Mutating a minibinder against 7-cyano-7-deazaguanine synthase

The target was 7-cyano-7-deazaguanine synthase from Euryarchaeota.

Target sequence: MKAVCLLSGGMDSSTLAYVAKDMGYHIHALHLNYGQRTEKKELQSATAIARSLSAEEFIPLDLGYFKAFGKSSLTDPAIDVDVFDENRPELPNTYVPFRNANLLSIATSFAESRDADAIFIGVQALDYSGYPDCRPAFIQAFQQVMDLGTADGTHIDLLTPFIGLTKTDILRKGLDLGVPYEHTWSCYQNEEKACGVCGSCHFRQKAFAELGLSDPIPYEE

Starting binder sequence: RPFFSKKQLERYKDYFKRHKDSMEKLYLFLAGSARIQAYFAENGLDDPRESARAFFERLLEEEV

Predicted structure:
């Protein structure tokens, strides 16, 4: 069995790749750089995780055209990254418009070219980010796009095992699987010491704290 | 047209044979599959977590 794993080098995608391997898939890792602030660190992290997994292949691709679109603090250095606020009623400025649809379209092309049986993407419906491209309805719709848009006889499962899980649930599973979290990177802002205040850092720190564990990556003081 | 391909059914059966003693692994597989969730909706299977074993047993009996 072959699977494409969208591997950002963050906590969730790295854990998901280990879960996919435990499910019996041979892993073809796809790293998609969309011009984000932390792109160099994310590539280093994804490379280390793919190596630790003994992935069959690891392909980094550059989707830098997202920078030209604007509207996100992740890709526009003139927009400061929001500090996490669970009471905020609107989308965080870290939302990259329609990002997961772009990633899944590329992953589908890659999966078909490799005769892969599945695509894994690390989305959570319980994430306070509120991103519309992480919702179960979006994922169900995208499976239909894949079924209609691939060659006859192609059957690629779109798999989102974490969609109903918390960050703590994911961390617990990854610890059981031996995920090397010291090689992962979740911060939206910084590449040497995690900022500790963006949405991604907030949820990561919360998960380690709930398990009574220290996060192995360095944080700003 | 069949809801699942022959290749998909063989993958699902193999997964169950390997993990039938772990409800967590069976649930994780079902909860993460948009295709299996669509099957549940079409066949009136309301709660995949409670129906996980029954679903895989139906696959082995070729009732899907």
């Amino acid at each position: 069995m072959k699977a494409v794993c969208l591997l950002s080098g963050g906590m969730d995608s790295s854990t998901l790749a280990y879960v996919a391997k435990d499910m019996g898939y041979h892993i073809h890792a796809l790293h998609l750089n969309y011009g984000q602030r932390t792109e160099k660190k994310e590539l280093q992290s994804a490379t280390a995780i793919a190596r630790s997994l003994s992935a069959e292949e690891f392909i980094p691709l550059d989707l830098g055209y997202f920078k030209a679109f604007g509207k996100s603090s992740l890709t526009d250095p003139a927009i400061d990254v929001d500090v996490f606020d669970e009471n905020r009623p609107e989308l965080p400025n870290t939302y990259v418009p329609f990002r997961n649809a772009n990633l899944l379209s590329i992953a589908t092309s890659f999966a078909e070219s490799r005769d892969a049986d599945a695509i894994f993407i690390g989305v959570q419906a319980l994430d306070y980010s509120g991103y519309p491209d992480c919702r179960p309805a979006f994922i169900q719709a995208f499976q239909q796009v894949m079924d209609l848009g691939t060659a006859d006889g192609t059957h690629i499962d779109l798999l989102t095992p974490f969609i109903g899980l918390t960050k703590t649930d994911i961390l617990r599973k990854g610890l059981d699987l031996g995920v090397p979290y010291e090689h992962t990177w979740s911060c939206y802002q910084n590449e040497e010491k995690a900022c500790g205040v963006c949405g991604s850092c907030h949820f990561r720190q919360k998960a380690f704290a709930e398990l009574g564990l220290s996060d192995p990556i360095p944080y700003e003081e | 047209r069949p809801f699942f391909s022959k290749k998909q059914l063989e993958r699902y059966k193999d997964y169950f044979k390997r993990h039938k003693d772990s409800m967590e692994k069976l649930y994780l597989f079902l909860a993460g599959s948009a295709r299996i969730q669509a099957y549940f909706a079409e066949n009136g299977l309301d709660d995949p977590r409670e129906s996980a074993r029954a679903f895989f047993e139906r696959l082995l009996e070729e009732e899907v």

All structures and binding effects here were computed rather than measured, so read them as predictions.

The first mutant, Y12H/Y15A, changed the binder's first helix, where Y12 hydrogen-bonded to target D157 and Y15 rested on target M23. When introduced into the starting design, our initial reference, these mutations were predicted to impair binding. The binder could not be placed reliably, leaving its new contacts unknown.

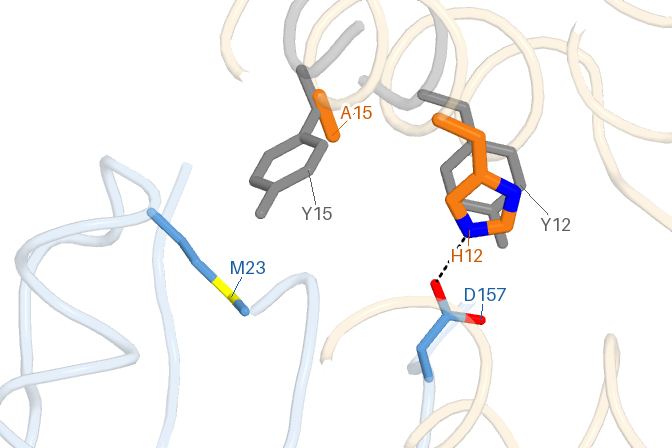
Y12H/Y15A near target M23 and D157, with old side chains gray, new ones orange and target residues blue. These views use one predicted model apiece and draw its polar contacts as dashes; the text follows the consensus of the predictions, so the two can differ.

Y12H alone replaced only the tyrosine bonded to target D157. Carrying it, the binder was expected to attach less firmly. Again no dependable placement emerged; perhaps the shorter histidine could not reach the aspartate.

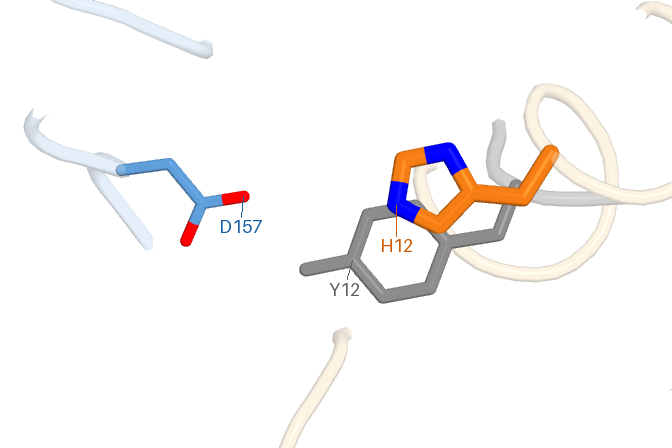
Y12H beside target D157.

Y15F/L28I/G32Y altered Y15, on target M23; L28, against target M23, P161 and K173; and G32, whose backbone bonded to that of target T160. The predicted effect was unfavorable. The complex was too uncertain to interpret, though a tyrosine could plausibly crowd such a close backbone approach.

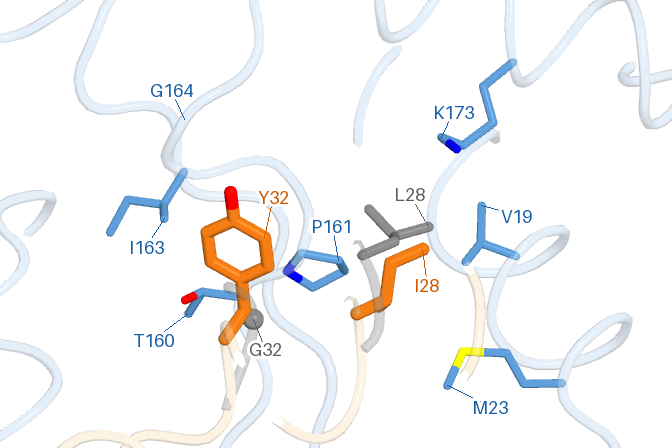
L28I/G32Y among target M23, T160, P161 and K173.

K7H replaced a lysine that formed a salt bridge with target D117. It left the modeled complex about as stable, and the reference stayed. Histidine hydrogen-bonded to the same aspartate, suggesting that this salt bridge was dispensable.

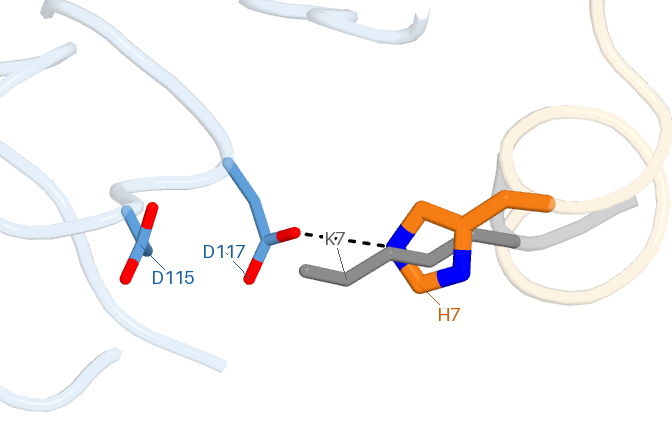
K7H near target D115 and D117.

R11K/L28V shortened R11, which touched target M1 and formed salt bridges with target D117 and D157, and L28, which lay against target M23, P161 and K173. The computed verdict was destabilizing. No trustworthy arrangement was found. Lysine may not span both aspartates as arginine's broad guanidinium group can, but neither mutation was tested alone.

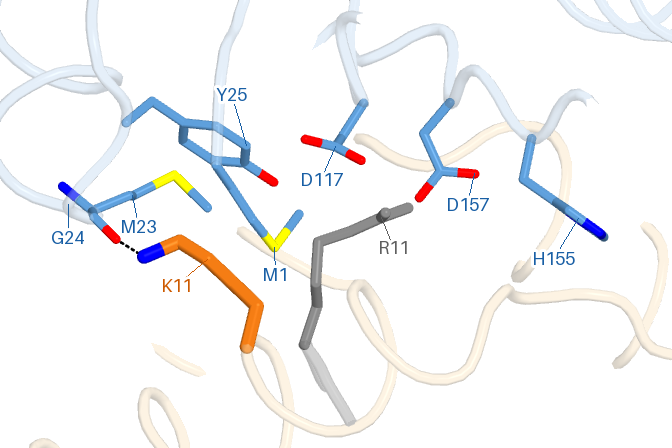
R11K with target M1, D117 and D157.

In S5A/Q8K/G32Y, the original S5 and Q8 touched target H155, Q8 also bonded to target D157, and G32 met the target T160 backbone. The predicted hold was looser. As with the earlier G32Y mutant, the binder's position was unresolved, so contacts offered no explanation.

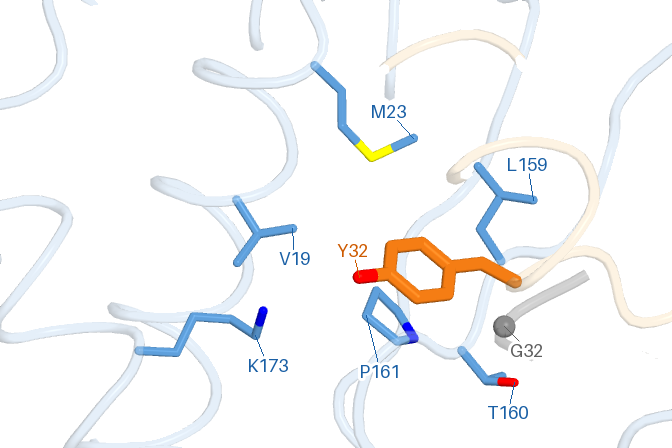
G32Y among target V19, M23, L159, T160 and P161.

F29L/G32S changed the second helix, where F29 leaned on target M23 and G32 bonded to target T160. Together they were predicted to improve binding, and this mutant became the reference. L29 reached target L159 as well as M23, while S32 kept the backbone bond and touched target L159 and P161. A closer fit to this nonpolar patch probably helped, even as binder K7 lost its salt bridge.

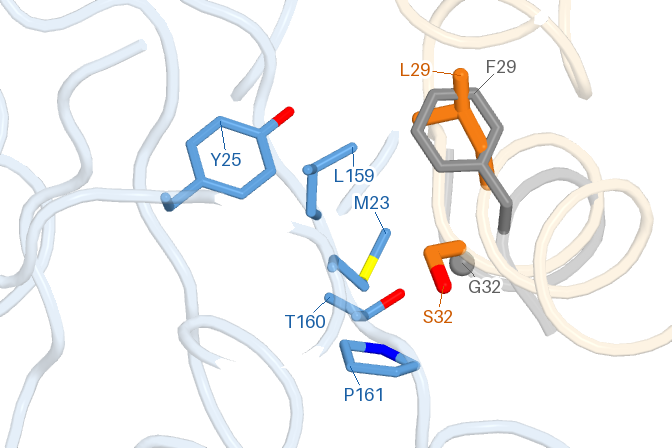
F29L/G32S with target M23, L159, T160 and P161.

S5N/Y12N/A34V replaced S5, bonded to target H155; Y12, bonded to target D157; and A34, which sat against target Q140 and Q143 and paired with the target L158 backbone. This binder was expected to attach far less firmly. Its placement was uncertain and the cause unassigned, although shortening Y12 had already been unfavorable.

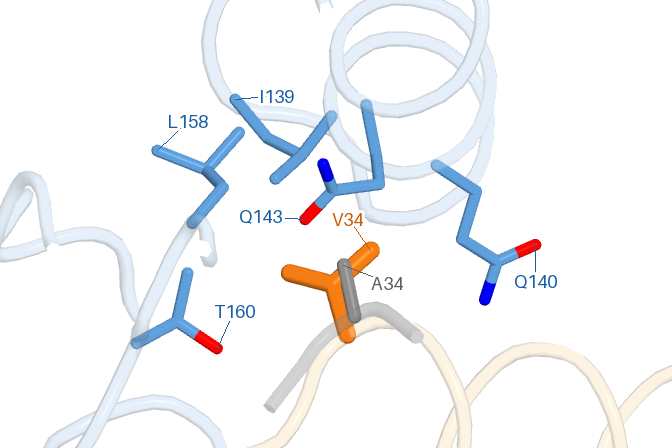
A34V among target I139, Q140, Q143 and L158.

Q8V replaced the glutamine that touched target H155 and hydrogen-bonded to target D157. The computed effect was favorable, and Q8V joined the reference. Valine kept only the histidine contact, while binder R11 settled against target D157 and binder R35 bonded to the target I156 backbone. The compact side chain may have made room for these arginines.

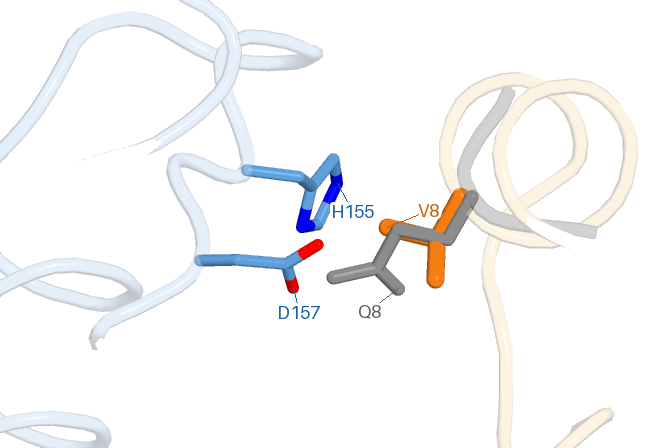
Q8V beside target H155 and D157.

K7L/V8S changed K7, now bonded to the target T154 backbone, and V8, resting on target H155. It greatly destabilized the modeled complex. Both new residues merely grazed that histidine, and binder R11, R18 and H19 lost contacts. Losing a hydrogen-bond donor and a nonpolar surface together probably loosened the first helix.

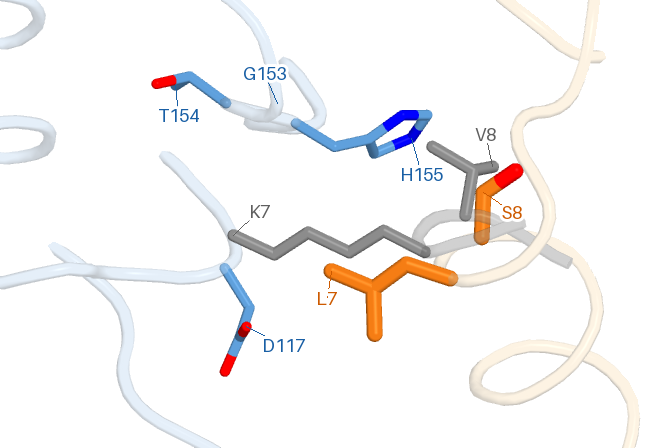
K7L/V8S near target D117, G153, T154 and H155.

S32G removed the serine side chain lying against target L159 and P161. The predicted verdict was about neutral, and the reference kept serine. Glycine preserved the backbone bonds to target T160, suggesting that these mattered more than the side chain, and that F29L had supplied much of the earlier gain.

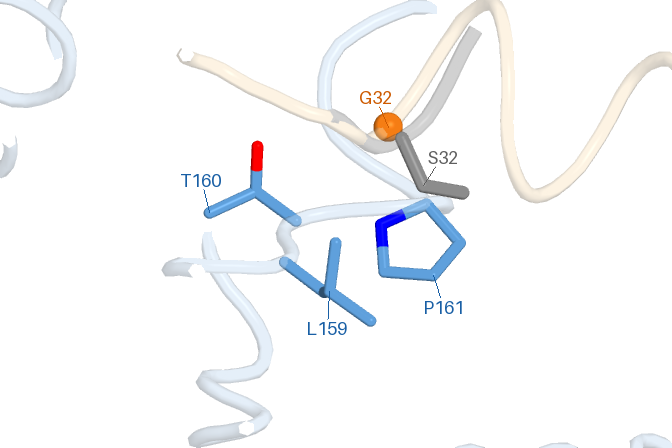
S32G with target L159, T160 and P161.

R11E/R35H/A38Q replaced R11, paired with target D117 and D157; R35, paired with target D147 and D157; and A38, which just brushed target Q140. The predicted hold was much looser. E11 touched only target M1, H35 made hydrogen bonds in place of salt bridges, and Q38 found no lasting partner. Removing positive charge and adding a carboxylate likely suited this acidic surface poorly.

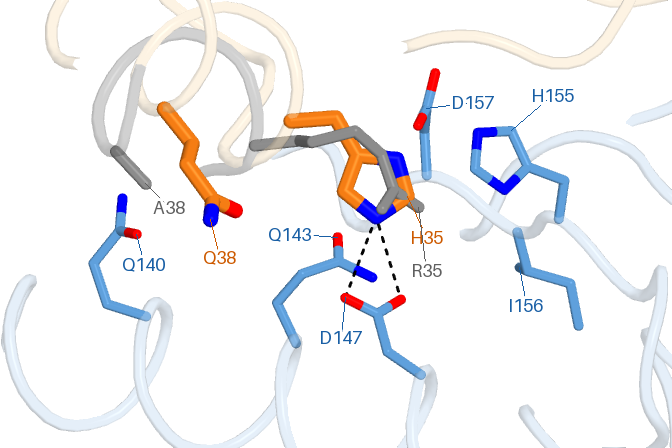
R35H/A38Q near target Q140, Q143, D147 and D157.

Y15W enlarged the ring resting on target M23. Introduced into the reference, it was predicted to impair binding. Tryptophan kept that contact, but binder R18 and H19 lost their bonds to the target backbone at G24 and M23. The larger ring may have nudged the first helix away.

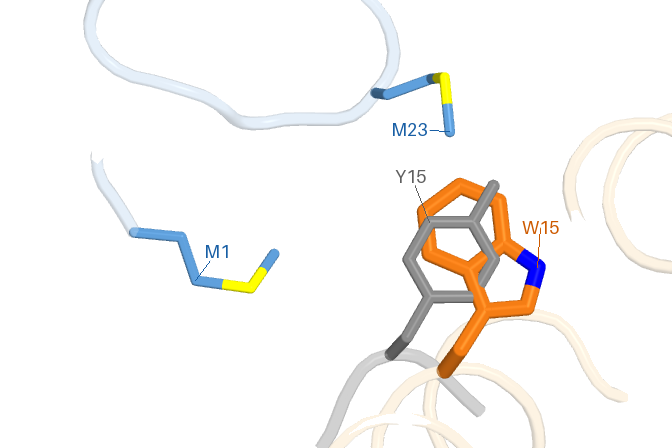
Y15W beside target M1 and M23.

Y15F/K17L/P48T changed the same tyrosine on target M23, along with K17 and P48, neither of which consistently touched the target. Carrying these, the binder was expected to attach more firmly, and it became the reference. F15 stayed on target M23, L17 and T48 remained off the interface, and binder L28 gained contact with target P161. Phenylalanine suits a nonpolar methionine, but the other mutations could have acted through the binder's fold, so none earned sole credit.

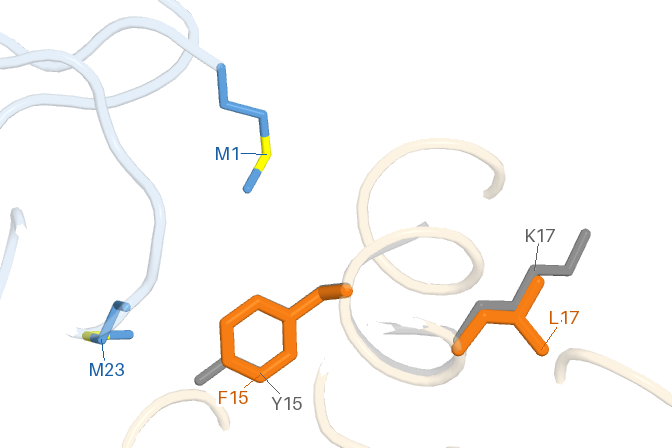
Y15F/K17L with target M1 and M23.

S5F/E24D/S32W altered S5, on target H155; E24, salt-bridged to target K173; and S32, against target T160 and P161. The computed effect was strongly unfavorable. W32 spread across target V19, M23, F120 and L159, yet D24 lost the salt bridge, F5 moved to target D147, and binder R11 lost several contacts. Extra nonpolar contact apparently could not offset the disturbance elsewhere.

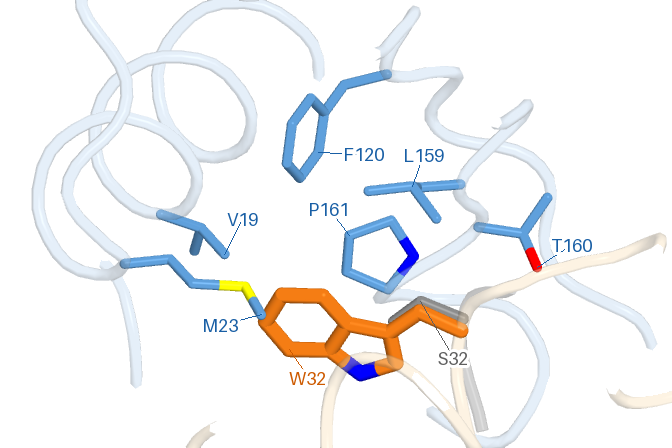
S32W among target V19, M23, F120, L159, T160 and P161.

H19F replaced a histidine that both touched target M23 and bonded to its backbone. Predicted stability was essentially unchanged, and the reference kept histidine. Phenylalanine still lay against the methionine, where nonpolar contact may have compensated for the missing hydrogen bond.

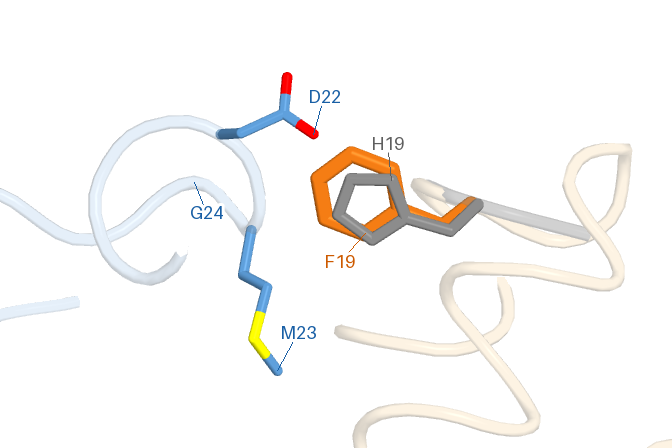
H19F near target D22, M23 and G24.

E24R/A34L/R35K changed E24, paired with target K173; A34, close against target Q140, Q143 and L158; and R35, paired with target D147 and D157. The modeled verdict was strongly destabilizing. The binder shifted, with R24 turning to target D22, L34 meeting target P136, I139, Q140 and I163, and K35 holding no stable contact. Charge reversal and added bulk may both have displaced it.

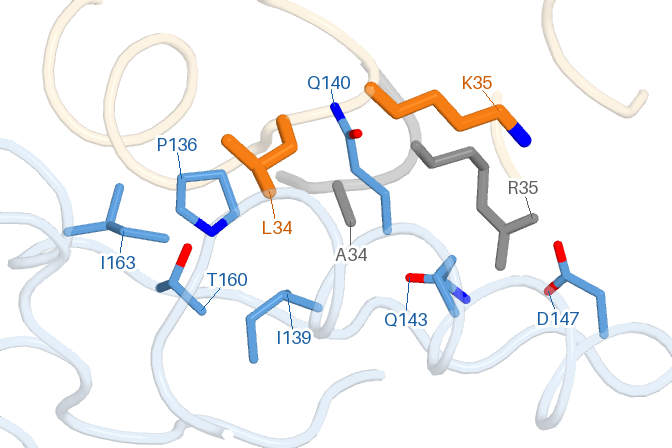
A34L/R35K with target P136, I139, Q140, D147 and I163.

A34H/R35K again replaced the third-helix alanine beside target L158 and the arginine bridging target D147 and D157. The predicted hold was far looser. H34 touched target I139, Q143 and L158 and bonded to target T160, but lacked alanine's backbone bonds, while K35 kept a salt bridge only to target D147. Either crowding at position 34 or the loss of arginine's reach could explain this.

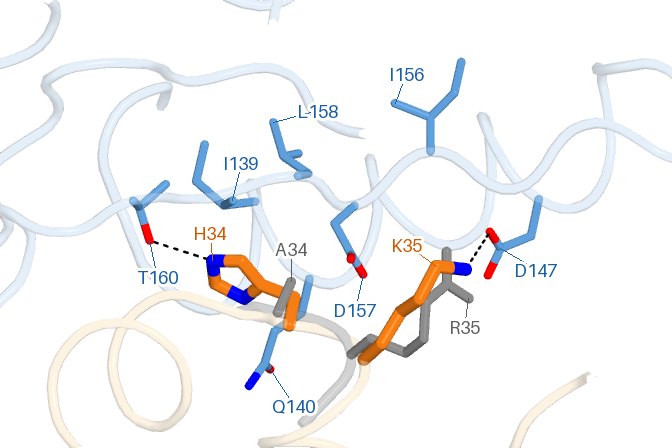
A34H/R35K among target I139, D147, D157, L158 and T160.

The best design overall carried Q8V/Y15F/K17L/F29L/G32S/P48T and was predicted to bind far better than the start, with a confidently modeled interface.

Final binder sequence: RPFFSKKVLERYKDFFLRHKDSMEKLYLLLASSARIQAYFAENGLDDTRESARAFFERLLEEEV

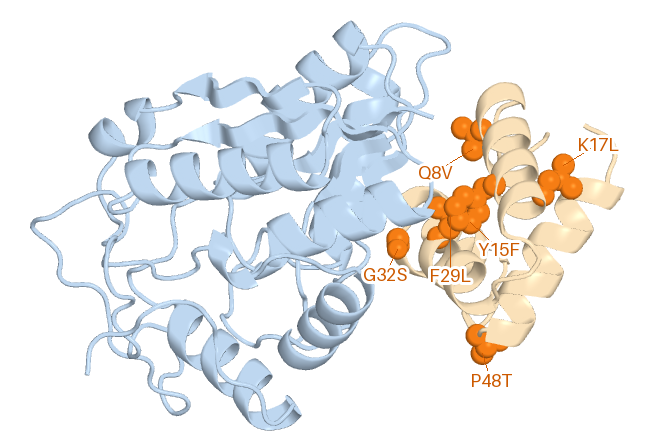
The final complex, with the target pale blue, the binder pale orange and side chains differing from the start as orange spheres.

For this target, the predictions favored arginines at binder positions 11 and 35 to engage target D117, D147 and D157, supported by tyrosine at binder position 12. Around target M23, L159 and P161, they favored moderately sized nonpolar side chains, namely binder F15, L28 and L29, while compact binder V8 suited target H155. Small residues, serine or glycine at binder position 32 and alanine at 34, appeared best for backbone pairing with target T160 and L158. Binder E24 and K25 complemented target K173 and D22, and binder positions 7 and 19 each tolerated a substitution.

The predictions disfavored histidine at binder position 12 and tryptophan at 15. Less certainly, since these mutations came only in combinations, they also argued against replacing either key arginine or adding bulk at 32 or 34, even when the larger side chain touched more of the target.